# Side-chain replacements in a minibinder against a CENP-V/GFA domain protein

Our target is a CENP-V/GFA domain-containing protein from the bacterial family Phyllobacteriaceae. The site we are looking at is formed by several strands, the loops around them and a short stretch of helix.

Here is the target sequence: MTRIETGSCFCGCIRAEMHGDPFWICSDHDDDCRKAIGSPLTVWVGYRPAQFRLLTGTPKTFSRTPGVLRTFCADCGTSIAYLDQGLREELYVTIGFFDHPERFAPQAHAYWDMKLPWVEFHDDLPRVEKYSRRRDPAVGNPADR

And here is the starting design, a minibinder of 80 residues: QEPLSFLEQLFVLKSREHLRKEEERLGKAGGLDVQTMSEEQQDRLFRQFAEQNARNYPYLSEERKRELFELAVRIYREEQ

Predicted starting complex, target first:
């Protein structure tokens, strides 16, 4: 039996399903994502791109760096997904898009060195100071993180 | 056949919006009817869309973009 989770934007016009299990769930303290989402941190739920199925509605897209897409509802502003085409097998969905966000516990903190000092956590999760930008010279570095 | 990736789903959806907007803007009296348009008209719509959205899809090949745009045209026609 294949797991199916549902998501919707705040106004309900964009609806989607995520099929199968996510490969990664993290609390992201990155400052670019903080600015783009408008929140101290973002919880991302990672899927392979083919696991995400749009049912209704069309997300608006924004791209500062070519190939890096941020998607959201144009009517209500709900952020939906982040895709870096240089990371071909990774699509990140915002926790807030899910109809049942309680089912998606983070497994780690990413960009811990960028965490706002007044945000506190008491969990035992790994605190990673990784650059999600790759070191793969064949792909190149997006200017915009 | 494999399901479309999220990026490909977006391309198809945005292509369908582009077809709708251009048909509304020009109208059938202005020479565009997606149901009956020539291959040349379709190619012009594709190139217009691809140029307007170059930042969003730099890693999709032109061949793949054309396949997805053709799919968008088929879906648009079926919905009419």
């Amino acid at each position: 039996m294949t797991r199916i989770e549902t998501g919707s934007c705040f106004c309900g016009c964009i609806r989607a399903e995520m099929h199968g299990d996510p490969f990664w769930i993290c609390s992201d303290h990155d400052d670019d994502c903080r600015k783009a989402i408008g929140s101290p941190l973002t919880v991302w739920v990672g899927y392979r791109p083919a696991q995400f199925r749009l049912l209704t509605g069309t997300p608006k897209t924004f791209s500062r760096t070519p190939g890096v897409l941020r998607t959201f509802c144009a009517d209500c502003g709900t952020s939906i997904a982040y895709l870096d085409q240089g990371l071909r097998e990774e699509l990140y969905v915002t926790i807030g898009f899910f109809d049942h966000p309680e089912r998606f516990a983070p497994q780690a903190h990413a960009y811990w060195d960028m965490k706002l000092p007044w945000v506190e956590f008491h969990d035992d999760l790994p605190r990673v100071e990784k650059y999600s930008r790759r070191r793969d010279p064949a792909v190149g570095n997006p200017a915009d993180r | 056949q494999e399901p479309l990736s999220f990026l490909e789903q977006l391309f198809v959806l945005k292509s369908r919006e582009h077809l709708r907007k251009e048909e509304e803007r020009l109208g059938k009296a202005g020479g565009l009817d997606v149901q009956t348009m020539s291959e040349e008209q379709q190619d012009r719509l594709f190139r217009q869309f691809a140029e307007q959205n170059a930042r969003n899809y730099p890693y999709l090949s032109e061949e793949r973009k054309r396949e997805l745009f053709e799919l968008a045209v088929r879906i648009y026609r079926e919905e009419q």

Every structure and binding effect we discuss comes from computation, and none has been measured.

At the start, the binder's first helix lies across target Pro49, Phe52, Leu54, Pro59 and their neighbours. The end of its second helix and the following loop meet the target loops around Gly67 and Gln85. We compare each variant with the best design up to that point, which we call the parent sequence.

## Lys14→Arg

The Lys14→Arg variant is built from the starting design, and it is predicted to be the weaker binder. Lys14, in the first helix, rests against target Thr58 and hydrogen-bonds to the backbone of target Pro59. With arginine, the binder cannot be placed reliably. Keeping the positive charge is apparently not enough.

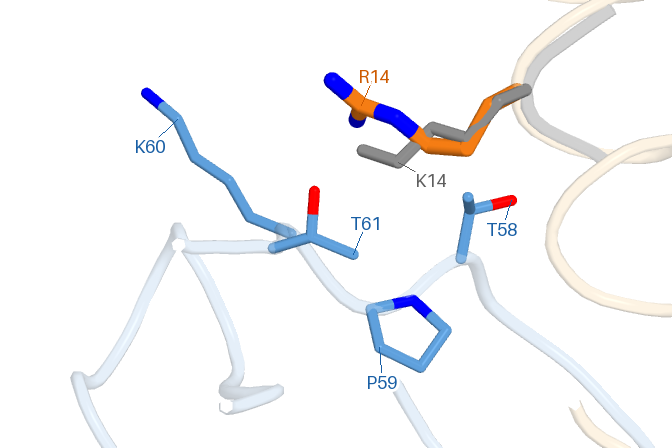
Lys14→Arg, with the old side chain in gray, the new one in orange, and target Thr58, Pro59, Lys60 and Thr61 in blue. Here and below, any dashes link polar atoms that lie close in one sampled model; the text goes by what most predictions agree on, which may be fewer bonds.

## Tyr57→His

Tyr57→His is expected to weaken binding. This tyrosine, in the loop after the second helix, only grazes target Gln85, and the histidine variant has no dependable bound structure. So small a contact does not explain the loss, though the larger ring might help shape the binder's own loop.

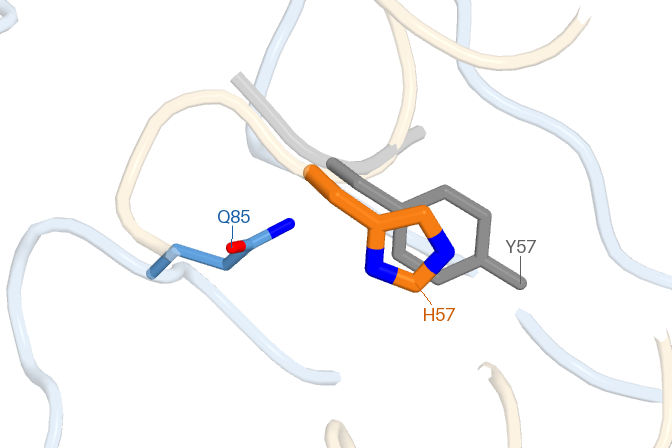
Tyr57→His beside target Gln85.

## Gln9→Gly

After Gln9→Gly, the binder is predicted to bind much more loosely. Gln9 reaches from the first helix to hydrogen-bond with the target backbone at Phe52 and Leu54. Glycine has no side chain to do this, and it also tends to destabilize helices. Either effect could contribute, but the variant's placement is too uncertain to tell us.

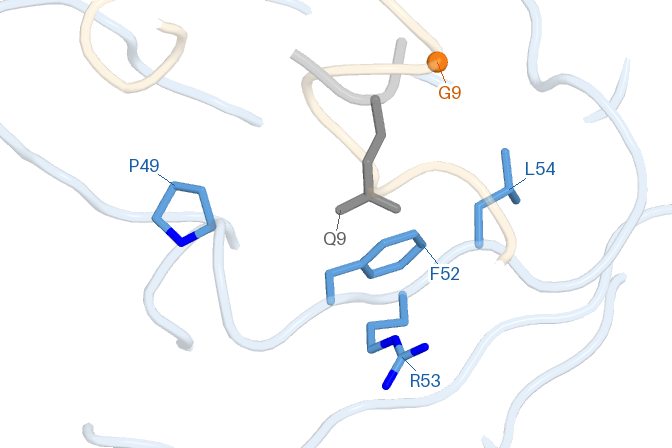
Gln9→Gly with target Pro49, Phe52, Arg53 and Leu54.

## Arg55→Pro

The Arg55→Pro variant is computed to bind neither more strongly nor more weakly than the parent sequence. Near the end of the second helix, Arg55 lies against target Ser63 and Pro66, bonds to the backbone of Arg64, and shares a backbone hydrogen bond with Gly67. Proline merely brushes Gly67.

Nearby, binder Pro58 gains contact with target Gln85, while binder Tyr59 loses its backbone bond to that residue. The contacts do not explain why giving up so much costs so little. We keep the arginine.

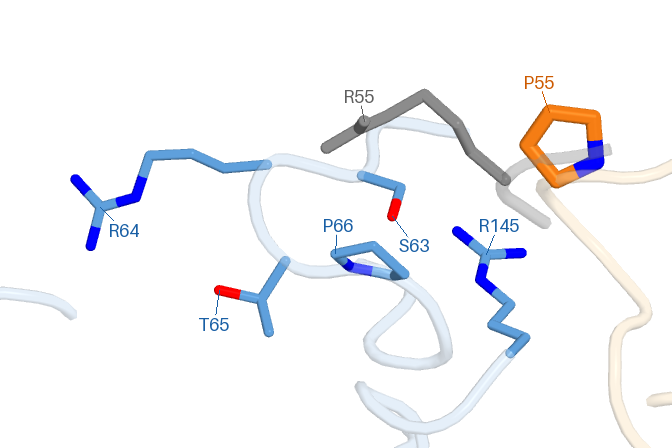
Arg55→Pro with the target loop from Ser63 to Pro66.

## Ser5→Met

Ser5→Met is expected to weaken binding greatly. Ser5 sits just before the first helix, against target Pro49, and no trustworthy complex emerges with methionine. Serine often caps the start of a helix, so the replacement may remove that support or crowd a close approach to the target.

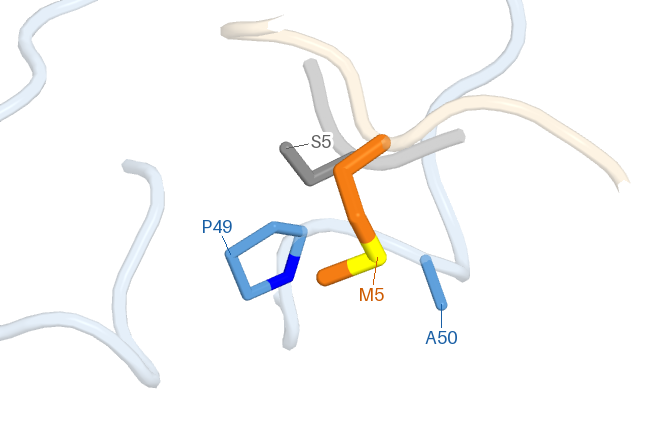
Ser5→Met next to target Pro49 and Ala50.

## Tyr59→Leu

After Tyr59→Leu, the binder is predicted to hold the target more loosely. In the loop after the second helix, Tyr59 touches target Gln85 and Gly86 and bonds to Gln85 through its own backbone. Leucine could in principle keep that bond, but its contacts are uncertain. A purely hydrocarbon side chain may be a poor match for this polar patch.

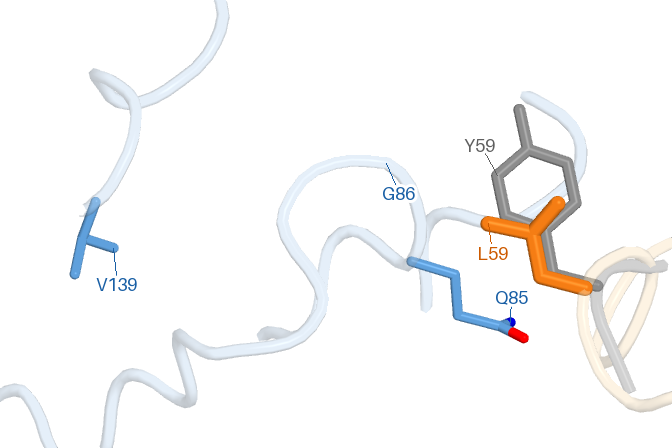
Tyr59→Leu with target Gln85, Gly86 and Val139.

## Glu17→Val

Built from the same parent sequence, the Glu17→Val variant is predicted to be the weaker binder. Glu17, in the first helix, has no lasting contact with the target, and the variant has no clear binding position, so contacts offer no explanation. One possibility is that valine, which branches close to the backbone, makes the helix less stable.

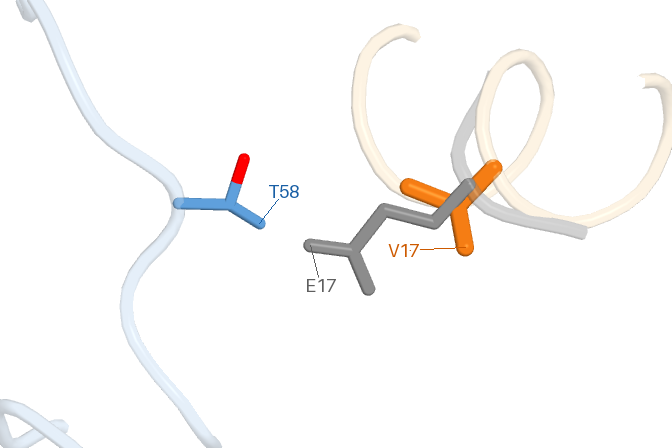
Glu17→Val shown with target Thr58.

## Lys14→Ile

Lys14→Ile is expected to weaken binding. Isoleucine cannot reproduce the hydrogen bond that lysine's side chain makes to the backbone of target Pro59, and we cannot tell whether it still meets Thr58. This helix position may need more reach, along with a polar tip.

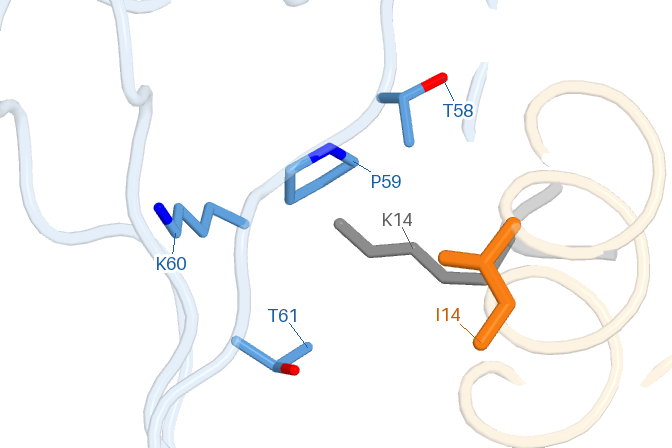
Lys14→Ile alongside target Thr58 through Thr61.

## Leu10→Val

After Leu10→Val, binding is computed to be far looser. Leu10, in the first helix, makes a hydrophobic contact with target Pro59. With valine, the binder's position becomes uncertain. Valine is also hydrophobic, but it is shorter and less suited to a helix, so it may leave a gap at the interface.

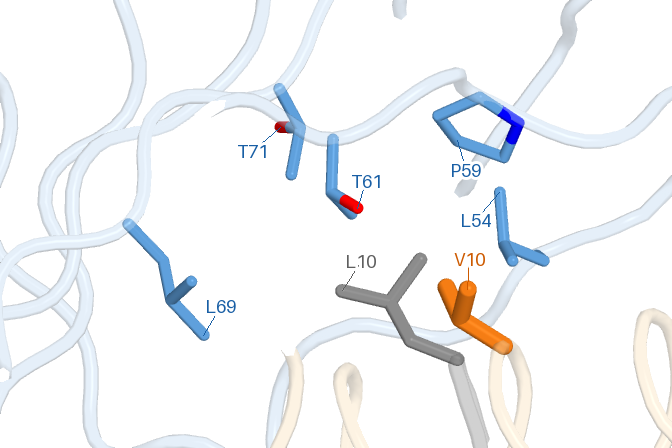
Leu10→Val among target Leu54, Pro59, Thr61, Leu69 and Thr71.

## Ser5→Tyr

The Ser5→Tyr variant is modelled as a weaker binder than the parent sequence. A large ring replaces the small side chain beside target Pro49, and no reliable arrangement results. The predicted loss is smaller than with methionine, so bulk alone does not set the penalty. Both variants may miss serine's compact shape or its ability to cap a helix.

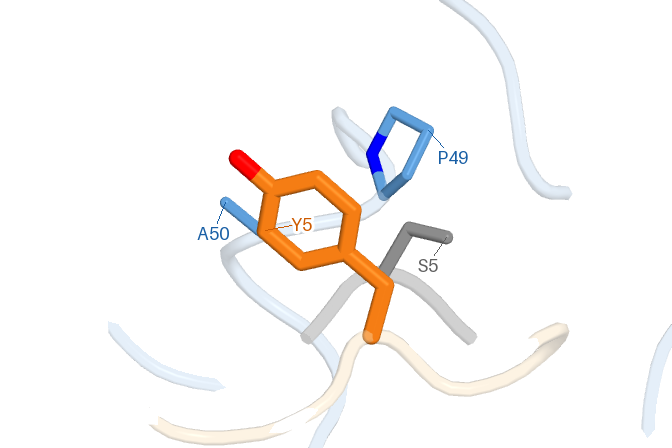
Ser5→Tyr beside target Pro49 and Ala50.

## Leu7→Arg

Leu7→Arg is expected to weaken binding sharply. Early in the first helix, Leu7 leans on target Leu83 and Gln85. We have no dependable view of the arginine, but bringing a charge against the hydrophobic Leu83 would plausibly be costly, since charged groups resist giving up their surrounding water.

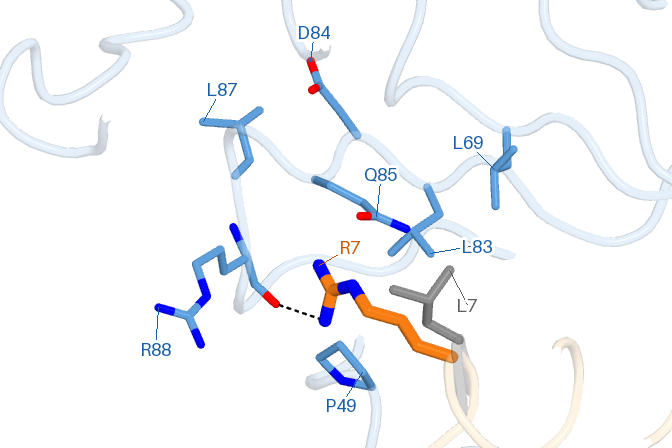
Leu7→Arg with target residues including Leu83, Asp84, Gln85 and Arg88.

## Leu13→Gln

After Leu13→Gln, the binder is predicted to bind more loosely. Leu13, farther along the first helix, meets target Leu54, one hydrocarbon side chain against another. Glutamine's polar amide probably suits that surface less well, although its contacts cannot be assigned.

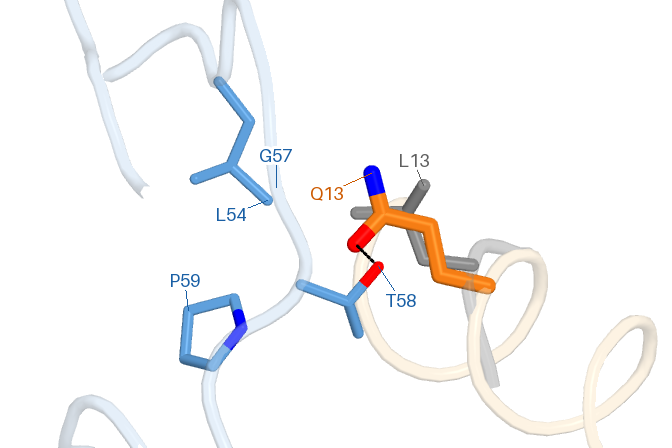
Leu13→Gln near target Leu54, Gly57, Thr58 and Pro59.

## Lys14→Asn

The Lys14→Asn variant, still built from the starting design, is predicted to be the weaker binder. Asparagine can donate a hydrogen bond, but it may be too short to lie along target Thr58 and reach the Pro59 backbone as lysine does. The modelled complex is too uncertain to confirm this, and the parent sequence stays unchanged.

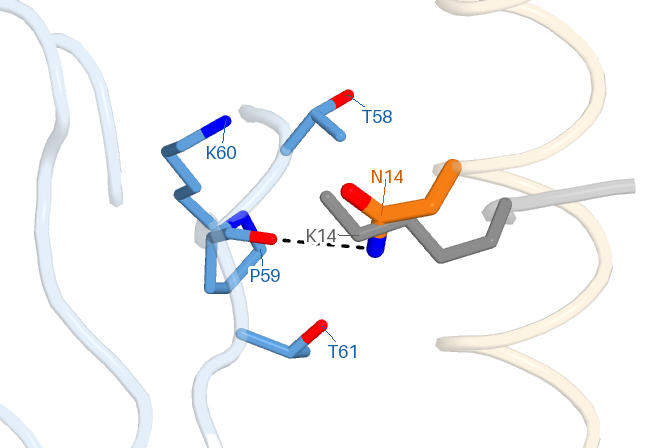
Lys14→Asn with target Thr58, Pro59, Lys60 and Thr61.

## Phe6→Tyr

Phe6→Tyr is expected to improve binding. At the start of the first helix, Phe6 nestles among target Phe52, Thr71, Ala81 and Leu91 and shares a backbone hydrogen bond with Pro49. Tyrosine keeps all of this, also touches Leu54 and Leu83, and adds a hydrogen bond to Thr71. Binder Leu7 meanwhile loses contact with target Leu83.

The ring seems to satisfy a mostly hydrophobic pocket while the hydroxyl finds a polar partner within it. We carry Tyr6 forward in the new parent sequence.

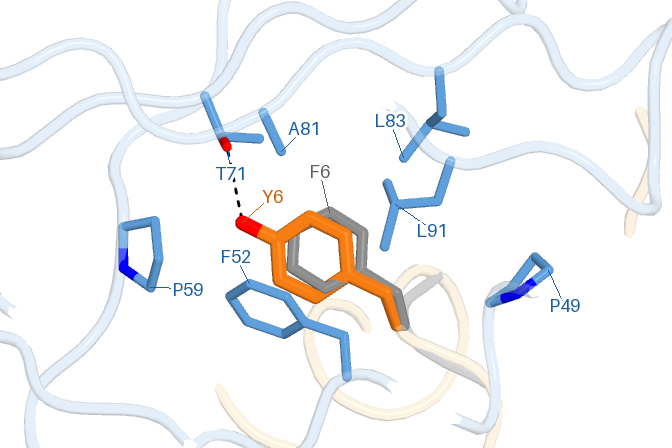
Phe6→Tyr among target residues including Phe52, Thr71, Ala81, Leu83 and Leu91.

## Gln9→Tyr

After Gln9→Tyr, the binder is predicted to bind about as before. Glutamine's bonds to the target backbone at Phe52 and Leu54 are gone. Tyrosine instead lies against Leu54, Pro59 and Thr71 and bonds to the Pro59 backbone, with the binder sitting differently on the target. These new contacts may make up for the old ones, whereas glycine has no side chain to offer in exchange. Gln9 stays.

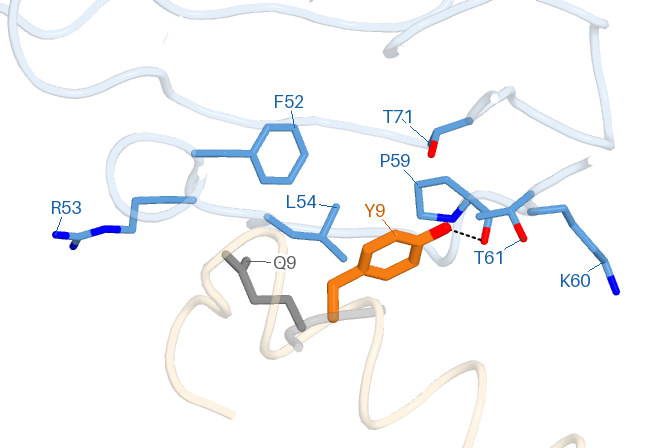
Gln9→Tyr with target residues including Phe52, Leu54, Pro59 and Thr71.

## Pro58→Leu

Built from the parent sequence carrying Tyr6, the Pro58→Leu variant is predicted to be the stronger binder. In the loop after the second helix, Pro58 touches target Gly67. Leucine covers Pro66 as well, and its backbone hydrogen-bonds to target Gln85. Proline lacks a backbone NH, so restoring that group may be what permits the bond.

Binder Arg55 also gains a bond to the backbone of target Ser63, and binder Asn56 gains one to target Thr61. Leu58 joins the parent sequence.

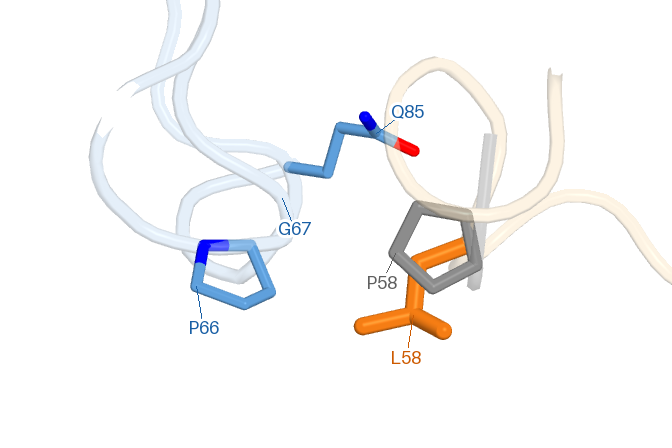
Pro58→Leu with target Pro66, Gly67 and Gln85.

## Tyr59→Thr

Tyr59→Thr is expected to improve binding. Threonine keeps this loop position's contact and backbone bond with target Gln85, adds a side-chain hydrogen bond to it, and touches Arg88 in place of Gly86. A hydroxyl close to the backbone seems to suit this polar patch. Leucine offered none, though it was tried in an earlier parent sequence.

Elsewhere, binder Leu7 regains target Leu83, and binder Arg55 adds a bond to target Ser63. Binder Tyr6 loses its Leu83 contact, and binder Asn56 loses its bond to Thr61. We carry Thr59 forward.

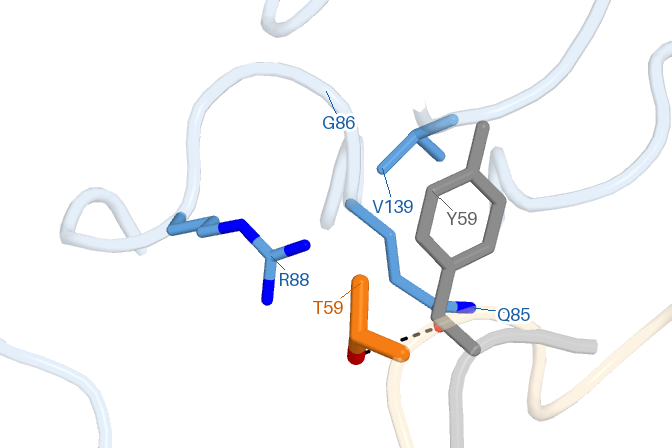
Tyr59→Thr with target Gln85, Gly86, Arg88 and Val139.

## Lys14→Tyr

After Lys14→Tyr, the binder is predicted to bind more tightly. Tyrosine preserves lysine's contact with target Thr58 and its bond to the Pro59 backbone. It also rests against target Thr61, hydrogen-bonding to both its backbone and its side chain.

A long, rigid side chain ending in a hydroxyl, which can both donate and accept hydrogen bonds, appears to fit here. Arginine, isoleucine and asparagine each lack that combination. Tyr14 enters the parent sequence.

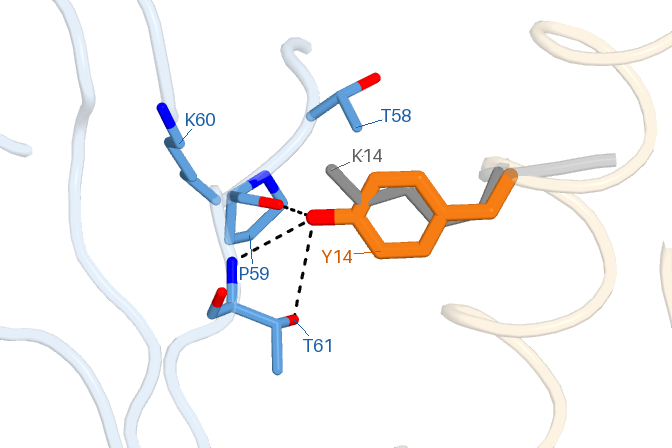
Lys14→Tyr alongside target Thr58 through Thr61.

## Tyr6→Val

The Tyr6→Val variant is built from this updated parent sequence, and it is predicted to be by far the weaker binder. Valine keeps the backbone bond to target Pro49 and touches Pro49, Phe52, Leu83 and Leu91, but it no longer reaches Leu54, Thr71 or Ala81.

Farther along the helix, binder Leu10 loses target Pro59, and binder Tyr14 loses its bonds to target Thr61. This suggests that the ring both fills the pocket and helps seat the whole helix. We keep Tyr6.

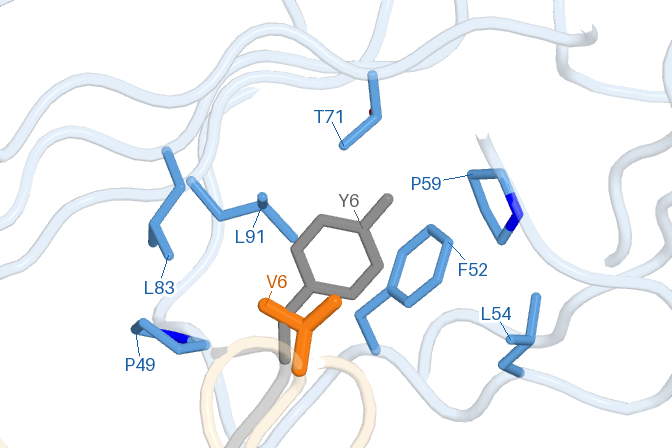
Tyr6→Val among target residues including Pro49, Phe52, Leu54, Thr71 and Leu91.

## Phe6→Tyr/Lys14→Tyr/Pro58→Leu/Tyr59→Thr

The best design in the series combines Phe6→Tyr/Lys14→Tyr/Pro58→Leu/Tyr59→Thr. It is predicted to bind far better than the starting design, and its interface is modelled with confidence.

Here is its sequence: QEPLSYLEQLFVLYSREHLRKEEERLGKAGGLDVQTMSEEQQDRLFRQFAEQNARNYLTLSEERKRELFELAVRIYREEQ

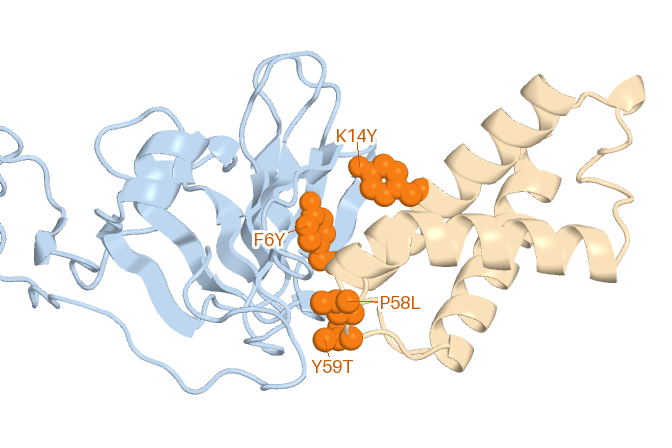
The whole final complex, with the target in pale blue, the binder in pale orange, and the side chains that differ from the start as orange spheres.

So what does this target want from a binder? Along the first helix, the predictions favor an aromatic ring at position 6, preferably tyrosine, which fills the pocket around target Phe52 and bonds to Thr71. They favor another tyrosine at position 14, reaching target Pro59 and Thr61. Between these, leucines at 7, 10 and 13 supply hydrophobic contact, though each was compared with only one alternative. Position 9 does best with a side chain that can bond to the target backbone, whether glutamine or tyrosine.

In the loop after the second helix, the predictions favor leucine at 58, covering target Pro66 and Gly67, and threonine at 59, with both positions hydrogen-bonding to target Gln85. Binder Arg55 tolerates proline despite its many contacts, while Glu17 and Tyr57 seem worth keeping despite having little or no contact.

Finally, the predictions argue against large side chains at binder position 5, valine at 6 or 10, arginine at 7, glycine at 9, glutamine at 13 and leucine at 59. At position 14, charge, hydrophobicity or a short polar group alone falls short. Overall, they favor a helix that fills the target's hydrophobic surface, with hydroxyl groups on the helix and loop placed to meet target Thr71, Thr61 and Gln85.